The target was NR2C2AP from Bugula neritina, with this sequence: MNVLQCVTIAYFKQALRLPEALTALIILMAPFHSLCQQAVGKKDGSENLNPSPSFVSKVSSVLNKDSKTYGKQYLFDGSEETCWNSDAGDLQWVIVKFEGIVSFSQIHLQFQGGFSCSQCTVFCNLDGDHFKEIQKIYPADDNKQQIFTLDSTATGKSIKLLFEQPTDTYGRIIVYNMDFLCSS

The starting antibody Fv, numbered sequentially along each chain, was this: VH: QVQLVQSGAEVKKPGASVKVSCRASGYTFTYGSTSWVRQAPGQGLEWMGWISPYFHDEDYSQKLQGRVTMTTDTSTNTVYMELRTLQSDDTAVYYCARVLVKSLRIDDSSYKIVWGQGTTVTVSS VL: DVVMTQSPLSLPVTLGQPASISCRSSQSLTYNNEYTFLNWFQQGPGQSPRRLIYKGSNRASGVPDRFSGSGSGTDFTLKISRVEAEDVGVYYCMQTFQDDRTFGGGTKVEIK

In silico complex, binder last:
């Protein structure tokens, strides 16, 4: 078992207090683990079974610099009532920097329709020297949670999403939810 | 070929600041990061930090956090390193190193690194 | 913070003979047995450093095949199969596993 993976078996066992056989079954049945889930127990009030690694984030802009209302924290809080809302301008982006190395194969995004993009480029930085393009993804301009499965697992310490071809005339991007997921 | 040219030697007093420039000539890479490394007289190499202008990202060594700032001027292809509140143990040769990135779509960690000639900074009272 | 320890500190060698330099890290630099976050640098007298080895064992562009890197986890070795006059200088290992990068103390290679 590799302790450098996004979720460790030992932590999973301790959090649930499950017998070994049931713990092994649950791990086999949980195909993806969130890297950025911040809201503990949001769906059902229970303790988070797959805690995310520590990370910090940075965004290109915030509408009227009002971080209290529209800040980066709302990308990761698991609420459809709060959002990151960029200011006007081209080429809005989000960076997520983890304390350690992570791997992911899925990206989850939920936009506000009319304030999305038709193309998003995914970058990773593994060695700390430079970002490399992993691939492009192509969001739909709607309010639905969208899931993007990567062609292959990406590995890095930092992830950057660059939102290209914005659907808003002034280049504003509104995101209710963002997450990166690894398979076990 | 690509050459990094650093600003000239500097002599500073304790408490002052220094700003060393590093300009790339011959070819511009906007995707690669620039790192700064220093070497005190008779000592080994010490990493100071890096900056990536295209990705709007930078990191500094924990030892120097709060005293060092790296900035870029993409119009002149120049990276600056500023070290504040200088002390005598900041006397060193300061090197910049830039990763030459030709394409972001190719995952090739063998990217070439080009080094500047070094800038001697002497801190004495 | 990852501490990098090199040995020996000084390595006198005879031209044409092999040389071996050791580097040990205070924690593992290997991820999933796929990535080794260990570089080797060479600095000739009065010169800027240059990278020799990346990812533990890969030669950088333009580096002669007499240089090789090996090791994993916490123990790494740089070898020069046949030392030449231009190989004199100080050799450094450096980890890139943490964002706060650290060099080893250096190994000075001299011709006897």
């Amino acid at each position: 078992m590799n302790v450098l993976q996004c979720v460790t078996i030992a932590y999973f066992k301790q959090a649930l207090r499950l017998p070994e056989a049931l713990t092994a079954l649950i791990i086999l049945m949980a195909p993806f683990h969130s890297l950025c889930q911040q809201a503990v127990g949001k769906k059902d009030g229970s303790e988070n079974l797959n805690p995310s690694p520590s990370f910090v984030s940075k965004v290109s802009s915030v509408l009227n610099k009002d971080s209290k209302t529209y800040g980066k924290q709302y990308l990761f809080d698991g609420s459809e009532e709060t959002c990151w809302n960029s200011d006007a301008g081209d080429l809005q982006w989000v960076i997520v920097k983890f304390e350690g190395i992570v791997s992911f194969s899925q990206i989850h995004l939920q936009f506000q329709g009319g304030f999305s993009c038709s193309q998003c480029t995914v970058f990773c930085n593994l060695d700390g020297d430079h970002f490399k393009e992993i691939q492009k993804i192509y969001p739909a301009d709607d309010n639905k949670q969208q899931i993007f499965t990567l062609d292959s697992t990406a590995t890095g310490k930092s992830i950057k999403l660059l939102f290209e071809q914005p659907t808003d005339t002034y280049g504003r991007i509104i995101v209710y939810n963002m997450d990166f997921l690894c398979s076990s | 070929q690509v050459q990094l040219v650093q600003s000239g030697a500097e002599v500073k007093k304790p408490g002052a600041s220094v700003k060393v420039s590093c300009r790339a000539s011959g070819y511009t890479f906007t995707y690669g990061s620039t790192s700064w490394v220093r070497q005190a007289p008779g000592q080994g190499l010490e990493w100071m930090g890096w900056i990536s202008p295209y990705f709007h990202d930078e990191d500094y060594s924990q030892k120097l956090q709060g005293r060092v700032t790296m900035t870029t001027d993409t119009s002149t292809n120049t990276v600056y390193m500023e070290l504040r509140t200088l002390q005598s143990d900041d006397t060193a040769v300061y090197y910049c190193a830039r990763v030459l990135v030709k394409s972001l779509r190719i995952d090739d960690s063998s990217y070439k690194i080009v080094w500047g000639q070094g800038t001697t900074v002497t801190v004495s009272s | 913070d990852v501490v990098m320890t090199q040995s020996p500190l000084s390595l006198p060698v005879t031209l044409g003979q092999p040389a071996s330099i050791s580097c040990r890290s205070s924690q593992s630099l290997t991820y999933n047995n796929e990535y080794t976050f260990l570089n080797w640098f060479q600095q000739g007298p009065g010169q800027s450093p240059r990278r020799l080895i990346y990812k533990g064992s890969n030669r950088a562009s333009g580096v002669p095949d007499r240089f090789s890197g090996s090791g994993s986890g916490t123990d790494f070795t740089l070898k020069i199969s046949r030392v030449e006059a231009e190989d004199v200088g100080v050799y450094y290992c450096m980890q890139t596993f943490q964002d706060d990068r650290t060099f080893g103390g250096g190994t000075k290679v001299e011709i006897k």

Every structure and binding outcome here was predicted by computation, and none was measured.

The first trial was VL R101Q, and as a result of that swap, predicted affinity was neither gained nor lost. VL Arg101 had hydrogen-bonded to the backbone of the target's Asp127, whereas glutamine only brushed Asp127 and Gly128. A new hydrogen bond from VH Tyr111 to target Asp129 may have made up the difference. The starting design remained the parent sequence.

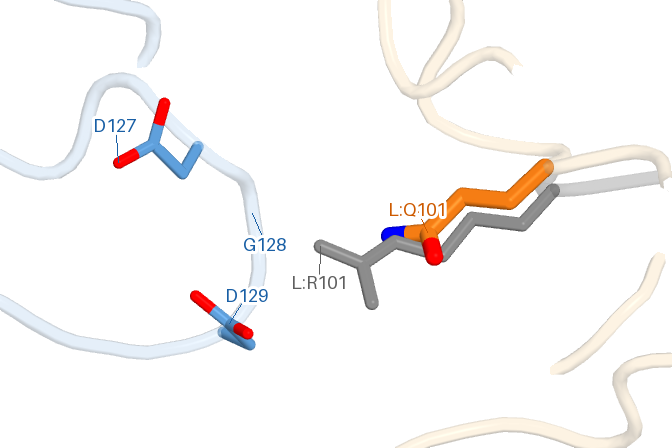
VL R101Q is shown with the old side chain in gray, the new one in orange, and target Asp127, Gly128 and Asp129 in blue. These views use one predicted model apiece and draw its polar contacts as dashes; the description keeps to bonds found in a majority of the models.

With VL F37L, in the second trial, predicted binding improved. The phenylalanine in CDR-L1 had rested against target Ile101 and Leu126, and leucine kept only Leu126. Losing a contact hardly explains a gain, though a smaller hydrophobic side chain may have fitted this nonpolar patch more comfortably. This variant became the parent sequence.

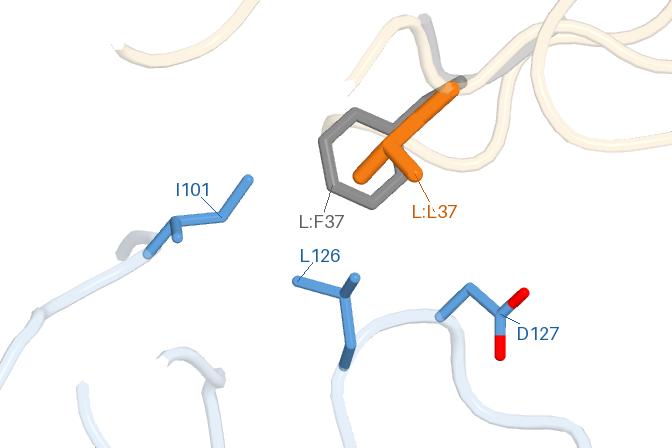
VL F37L is shown beside target Ile101, Leu126 and Asp127.

When the third trial made VH V99Q with VL L37H, predicted binding went down sharply. VH Val99 had lain against target Asp129, and VL Leu37 against target Leu126, but the variant could not be placed reliably on the target. Both swaps put polar groups where nonpolar ones had packed, so either could have been responsible. Neither was kept.

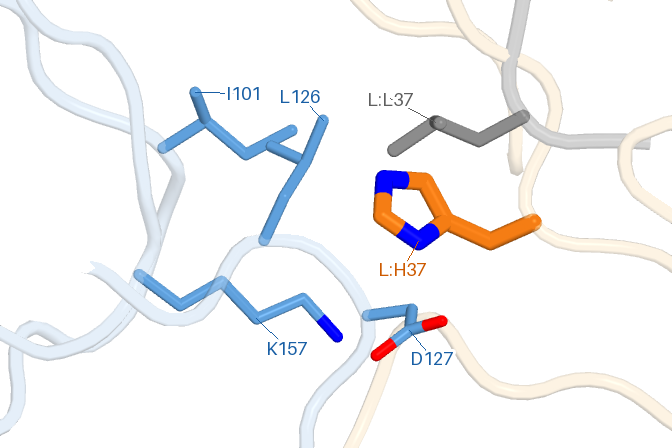
VL L37H is shown with target Ile101, Leu126, Asp127 and Lys157.

In the fourth trial, modelled engagement of the target by the VH S33D/R105G variant waned, and the parent sequence stood. VH Ser33 had hydrogen-bonded to the backbone of target Asp129, while aspartate only skimmed that loop, perhaps repelled by its negative charge. Glycine at VH 105 also gave up the arginine's packing and salt bridge with target Glu133. A hydrogen bond gained between VH Asp108 and target His130 apparently did not cover these losses.

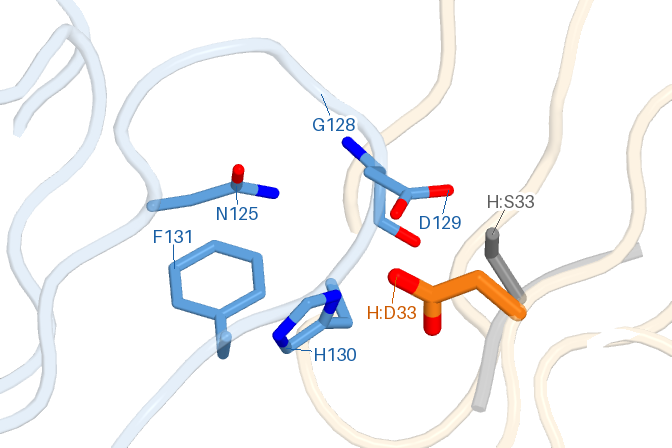
VH S33D is shown near target Asn125, Asp129, His130 and Phe131.

If I had to sum up the fifth trial, VH V101S with VL D99T, in a word, the prediction was neutral. VH Val101 had leaned on target His130, where serine found no lasting contact, and threonine surrendered the salt bridge from VL Asp99 to target Lys157. Meanwhile VH Glu58 gained a salt bridge to target Lys58, possibly in compensation. The parent sequence was unchanged.

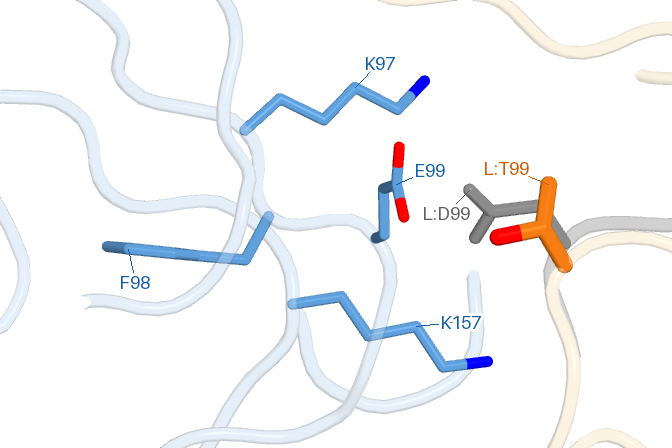
VL D99T is shown with target Lys97, Phe98, Glu99 and Lys157.

As a result of VL F97V, the sixth trial, predicted affinity fell. VL Phe97, in CDR-L3, had covered target Ile101 and hydrogen-bonded through its backbone to target Lys157. Valine only grazed that lysine, and neighbouring VL Thr96 lost its own backbone bond to it while settling against target Asp127. I would infer that the ring helped position the loop. The phenylalanine stayed.

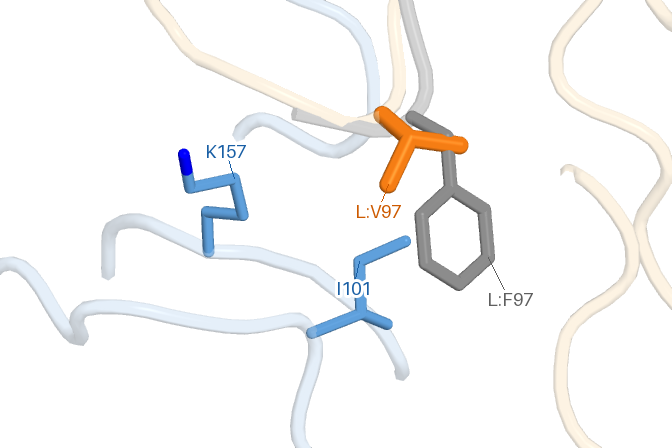
VL F97V is shown beside target Ile101 and Lys157.

With VH G32H/F55N and VL K55R/F97L, in the seventh trial, predicted binding worsened greatly, and the swaps were dropped. VH Phe55 had nestled among target Phe123, Phe131 and Lys160, and VL Phe97 against target Ile101, while VH Gly32 and VL Lys55 had made only glancing contacts. The variant had no trustworthy placement to compare. Removing both aromatic rings was a plausible cause, but no single swap could be blamed.

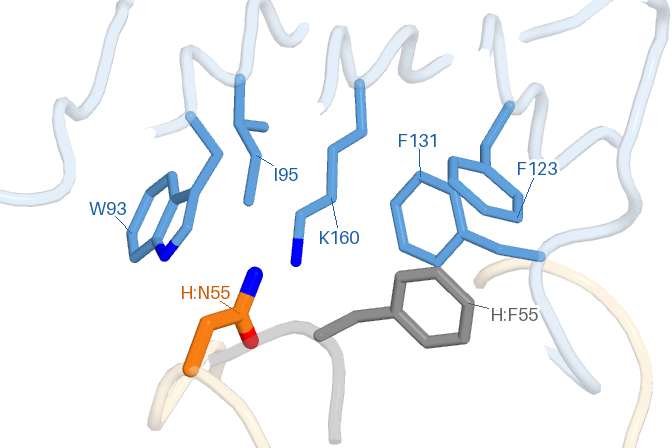
VH F55N, laid onto the earlier design's pose, is shown among target Trp93, Ile95, Phe123, Phe131 and Lys160.

When the eighth trial made VH D57E, predicted binding stayed put, as did the parent sequence. VH Asp57 had formed a salt bridge with target Lys97. The longer glutamate instead lay against target Phe131 and hydrogen-bonded to Ser158, while VL Asp99 took up the lysine. That positive charge still had an acidic partner, which may be why the rearrangement mattered so little.

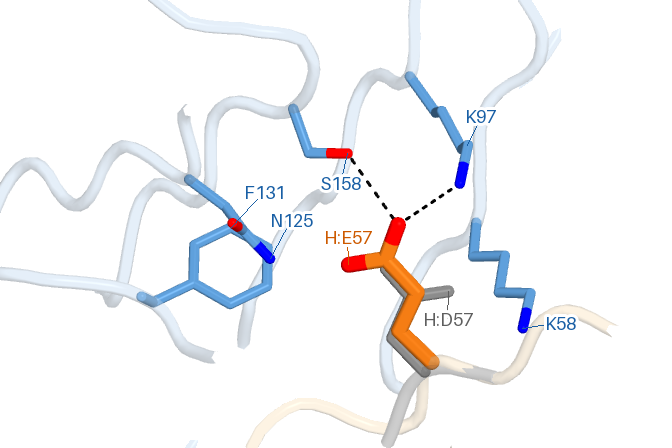
VH D57E is shown with target Lys58, Lys97, Phe131 and Ser158.

In the ninth trial, modelled engagement by the variant carrying VH F55M/H56Y/Y111R and VL L37N waned drastically. In the parent sequence, VH Phe55 had met target Phe123 and Phe131, VH His56 target Trp93, VH Tyr111 target His130, and VL Leu37 target Leu126. No dependable complex emerged after the swaps, perhaps because so much ring and hydrophobic packing had been disturbed at once. None was carried forward.

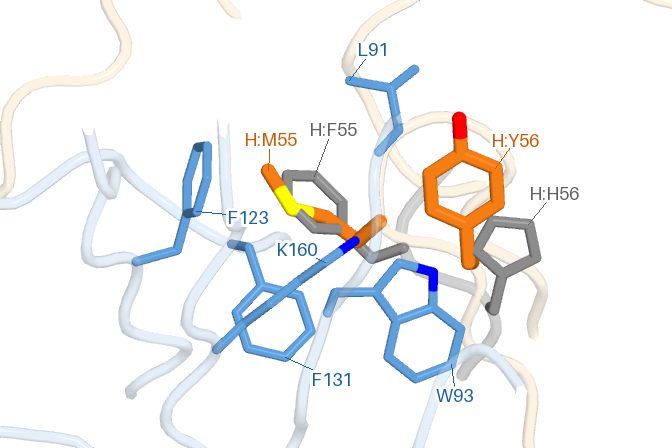
VH F55M/H56Y is shown near target Trp93, Phe123, Phe131 and Lys160.

My one word for the tenth trial, VH I106K with VL R101Q, would be better, as predicted binding went. VH Ile106 had just reached target Lys132, and lysine extended that light contact to Glu133 and Ile134, bringing a positive charge near the glutamate. In this parent sequence, VL Arg101 had bonded to the backbone of target Asp127 and Gly128 and formed a salt bridge with Asp129. Glutamine retained only the Gly128 bond.

Elsewhere, VH Trp50 settled onto target Asp129, VH Asp57 bonded to target Ser158, and VH Val99 replaced VH Val101 against target His130. VL R101Q alone had been neutral, which hinted at a role for the lysine, but that was on a different background. Both swaps entered the parent sequence.

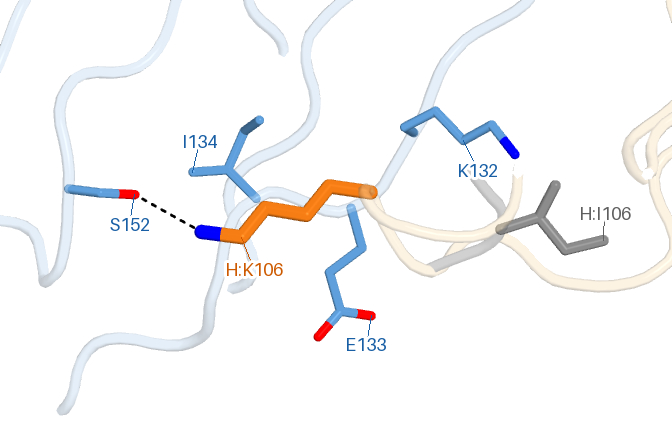
VH I106K is shown near target Lys132, Glu133 and Ile134, with the old binder laid onto the new pose.

As a result of VH S33L/W50F/L104D with VL Y35T, the eleventh trial, much of the predicted affinity was lost, along with any credible pose. VH Ser33 and VH Trp50 had held target Asp129, and VL Tyr35 had covered target Leu126 and Thr155. VH Leu104 had packed against target Phe123 while pairing backbones with Glu133. A charged aspartate would seem ill suited to that aromatic neighbour, although it was never tested alone. The parent sequence stood.

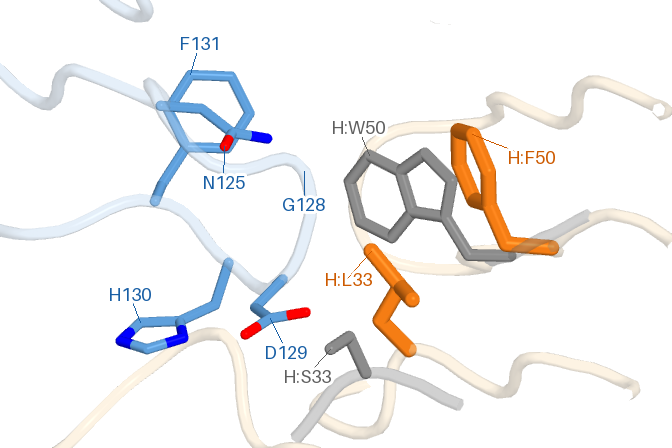
VH S33L/W50F is shown with target Gly128, Asp129, His130 and Phe131.

With VH F55Y/D57W/Y111N and VL K55Y, in the twelfth trial, predicted binding worsened. Tyrosine at VH 55 exchanged target Phe123 for Ile95. Tryptophan at VH 57 spread over target Val56, Lys58, Ile95 and Lys97, but sacrificed the aspartate's salt bridge to Lys97. Asparagine at VH 111 let go of target His130, and tyrosine at VL 55 replaced a salt bridge to target Asp127 with packing and a hydrogen bond. The new packing may have been poor compensation for the lost charge pairs, and the set was discarded.

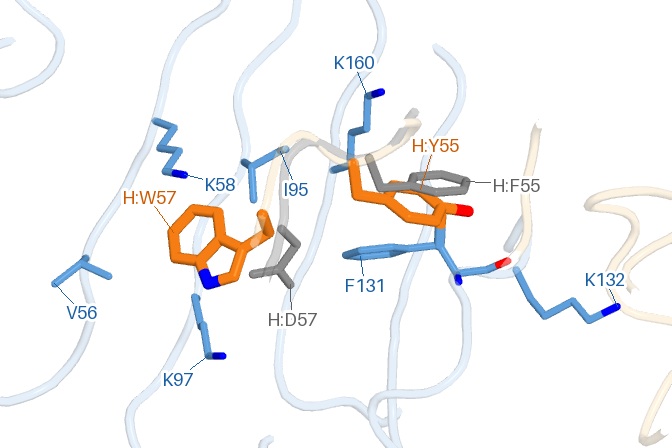
VH F55Y/D57W is shown among target Val56, Lys58, Ile95, Lys97, Phe131 and Lys160.

When the thirteenth trial made VH S33P/D57N, predicted binding went down steeply, and the parent sequence was retained. VH Ser33 had bonded to the backbone of target Asp129, and VH Asp57 had paired with target Lys97. The new complex was too uncertain to read, so I can offer only chemistry: proline removes hydrogen-bond donors and constrains the backbone, while asparagine removes the charge that a salt bridge needs.

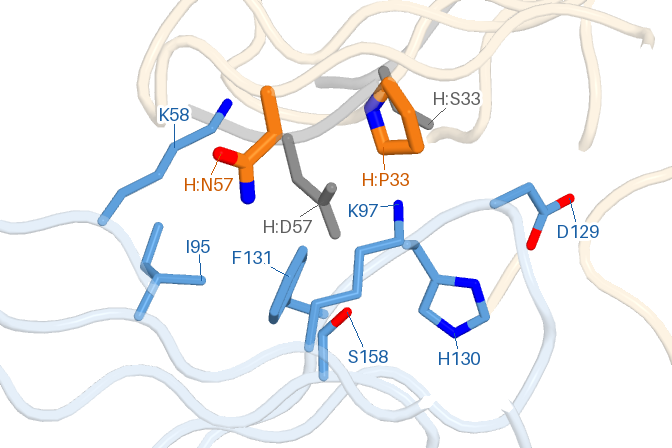
VH S33P/D57N, laid onto the earlier design's pose, is shown with target Lys97, Asp129, Phe131 and Ser158.

In the fourteenth trial, modelled engagement by the variant carrying VH S33G/K106R and VL Y31F/D99T intensified. VL Tyr31 had packed against target Ile101 and Thr155 and hydrogen-bonded to Ser103. Phenylalanine lost the hydrogen bonding but kept that packing and extended it to target Gln5, Cys6, Val7, Val102 and Ser103. Arginine at VH 106 lay against target Ile134, which lysine had only brushed.

Glycine at VH 33 gave up serine's bond to target Asp129, but may have made room, since VH Trp50 now reached target Phe131. VL 99 made only faint contact before and after. The credit belonged to the whole set, which became the parent sequence.

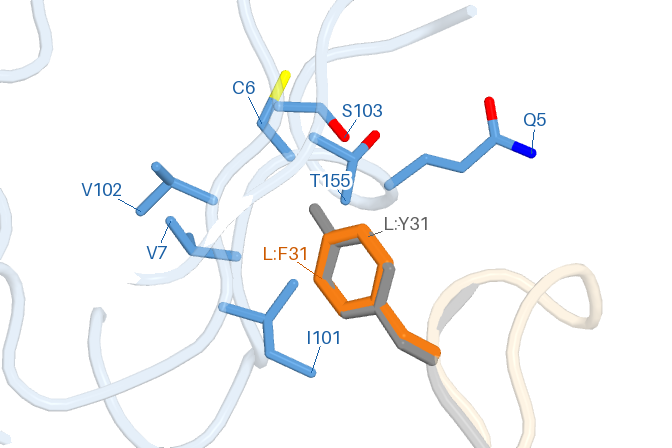
VL Y31F is shown with target Gln5, Cys6, Val7, Ile101, Ser103 and Thr155.

If I had to sum up the fifteenth trial, VH G33S/R106I with VL L37F/T99D, the prediction was worse, and by a wide margin. Yet the restored starting residues all made contacts. VH Ser33 bonded to the backbone of target Gly128 and Asp129, and VH Ile106 kept target Ile134 while pairing backbones with Glu133. VL Phe37 added target Leu126 to Ile101, and VL Asp99 recovered its salt bridge to target Lys157.

On the other side, VH Trp50 left target Phe131 and VH Asp57 left target Ile95, though the contacts did not clearly explain so large a fall. VL Phe31 was still present, so it evidently could not sustain the gains without help. The reversions were rejected.

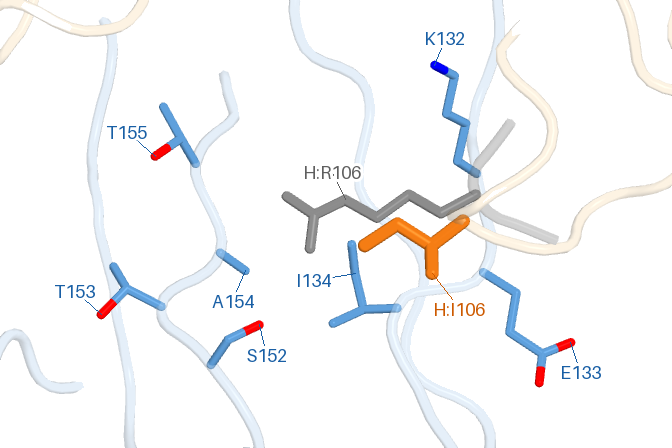
VH R106I is shown beside target Lys132, Glu133 and Ile134.

The best design overall came from the fourteenth trial and was predicted to bind far better than the start. It carried VH S33G/I106R and VL Y31F/F37L/D99T/R101Q, and its interface was modelled with confidence.

Its sequence was this: VH: QVQLVQSGAEVKKPGASVKVSCRASGYTFTYGGTSWVRQAPGQGLEWMGWISPYFHDEDYSQKLQGRVTMTTDTSTNTVYMELRTLQSDDTAVYYCARVLVKSLRRDDSSYKIVWGQGTTVTVSS VL: DVVMTQSPLSLPVTLGQPASISCRSSQSLTFNNEYTLLNWFQQGPGQSPRRLIYKGSNRASGVPDRFSGSGSGTDFTLKISRVEAEDVGVYYCMQTFQTDQTFGGGTKVEIK

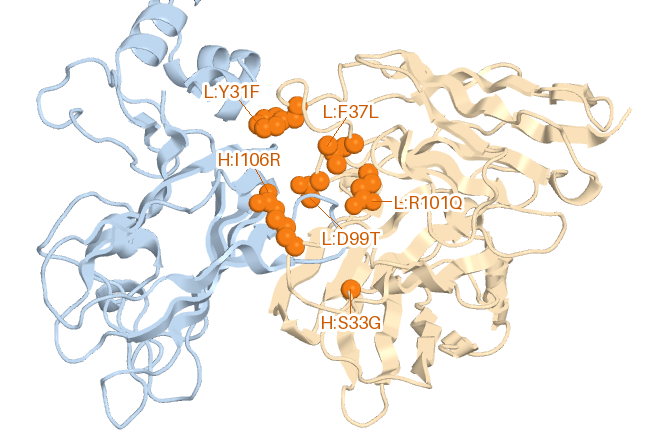
The whole final complex is shown with the target in pale blue, the binder in pale orange, and the side chains that differ from the start as orange spheres.

So what did this target want? In VH, the predictions favored Trp50, Phe55 and Leu104 as aromatic or hydrophobic cover for target Phe123 and Phe131, with rings at VH 56 and 111 against target Trp93 and His130. They favored acids at VH 57 to 59 facing target Lys58 and Lys97, with glutamate tolerated at VH 57. In VL, they favored phenylalanines at 31 and 97, tyrosine at 35 and leucine at 37 around target Ile101 and Leu126. VH Gly33, VH Arg106, VL Thr99 and VL Gln101 were, like VL Phe31, favored only in combination.

The clearest thing to avoid was shrinking VL Phe97 to valine. Less directly, the predictions argued against aspartate, leucine or proline at VH 33, against neutralizing VH 57, and against polar side chains at the hydrophobic contacts of VH 55, VH 104 and VL 37.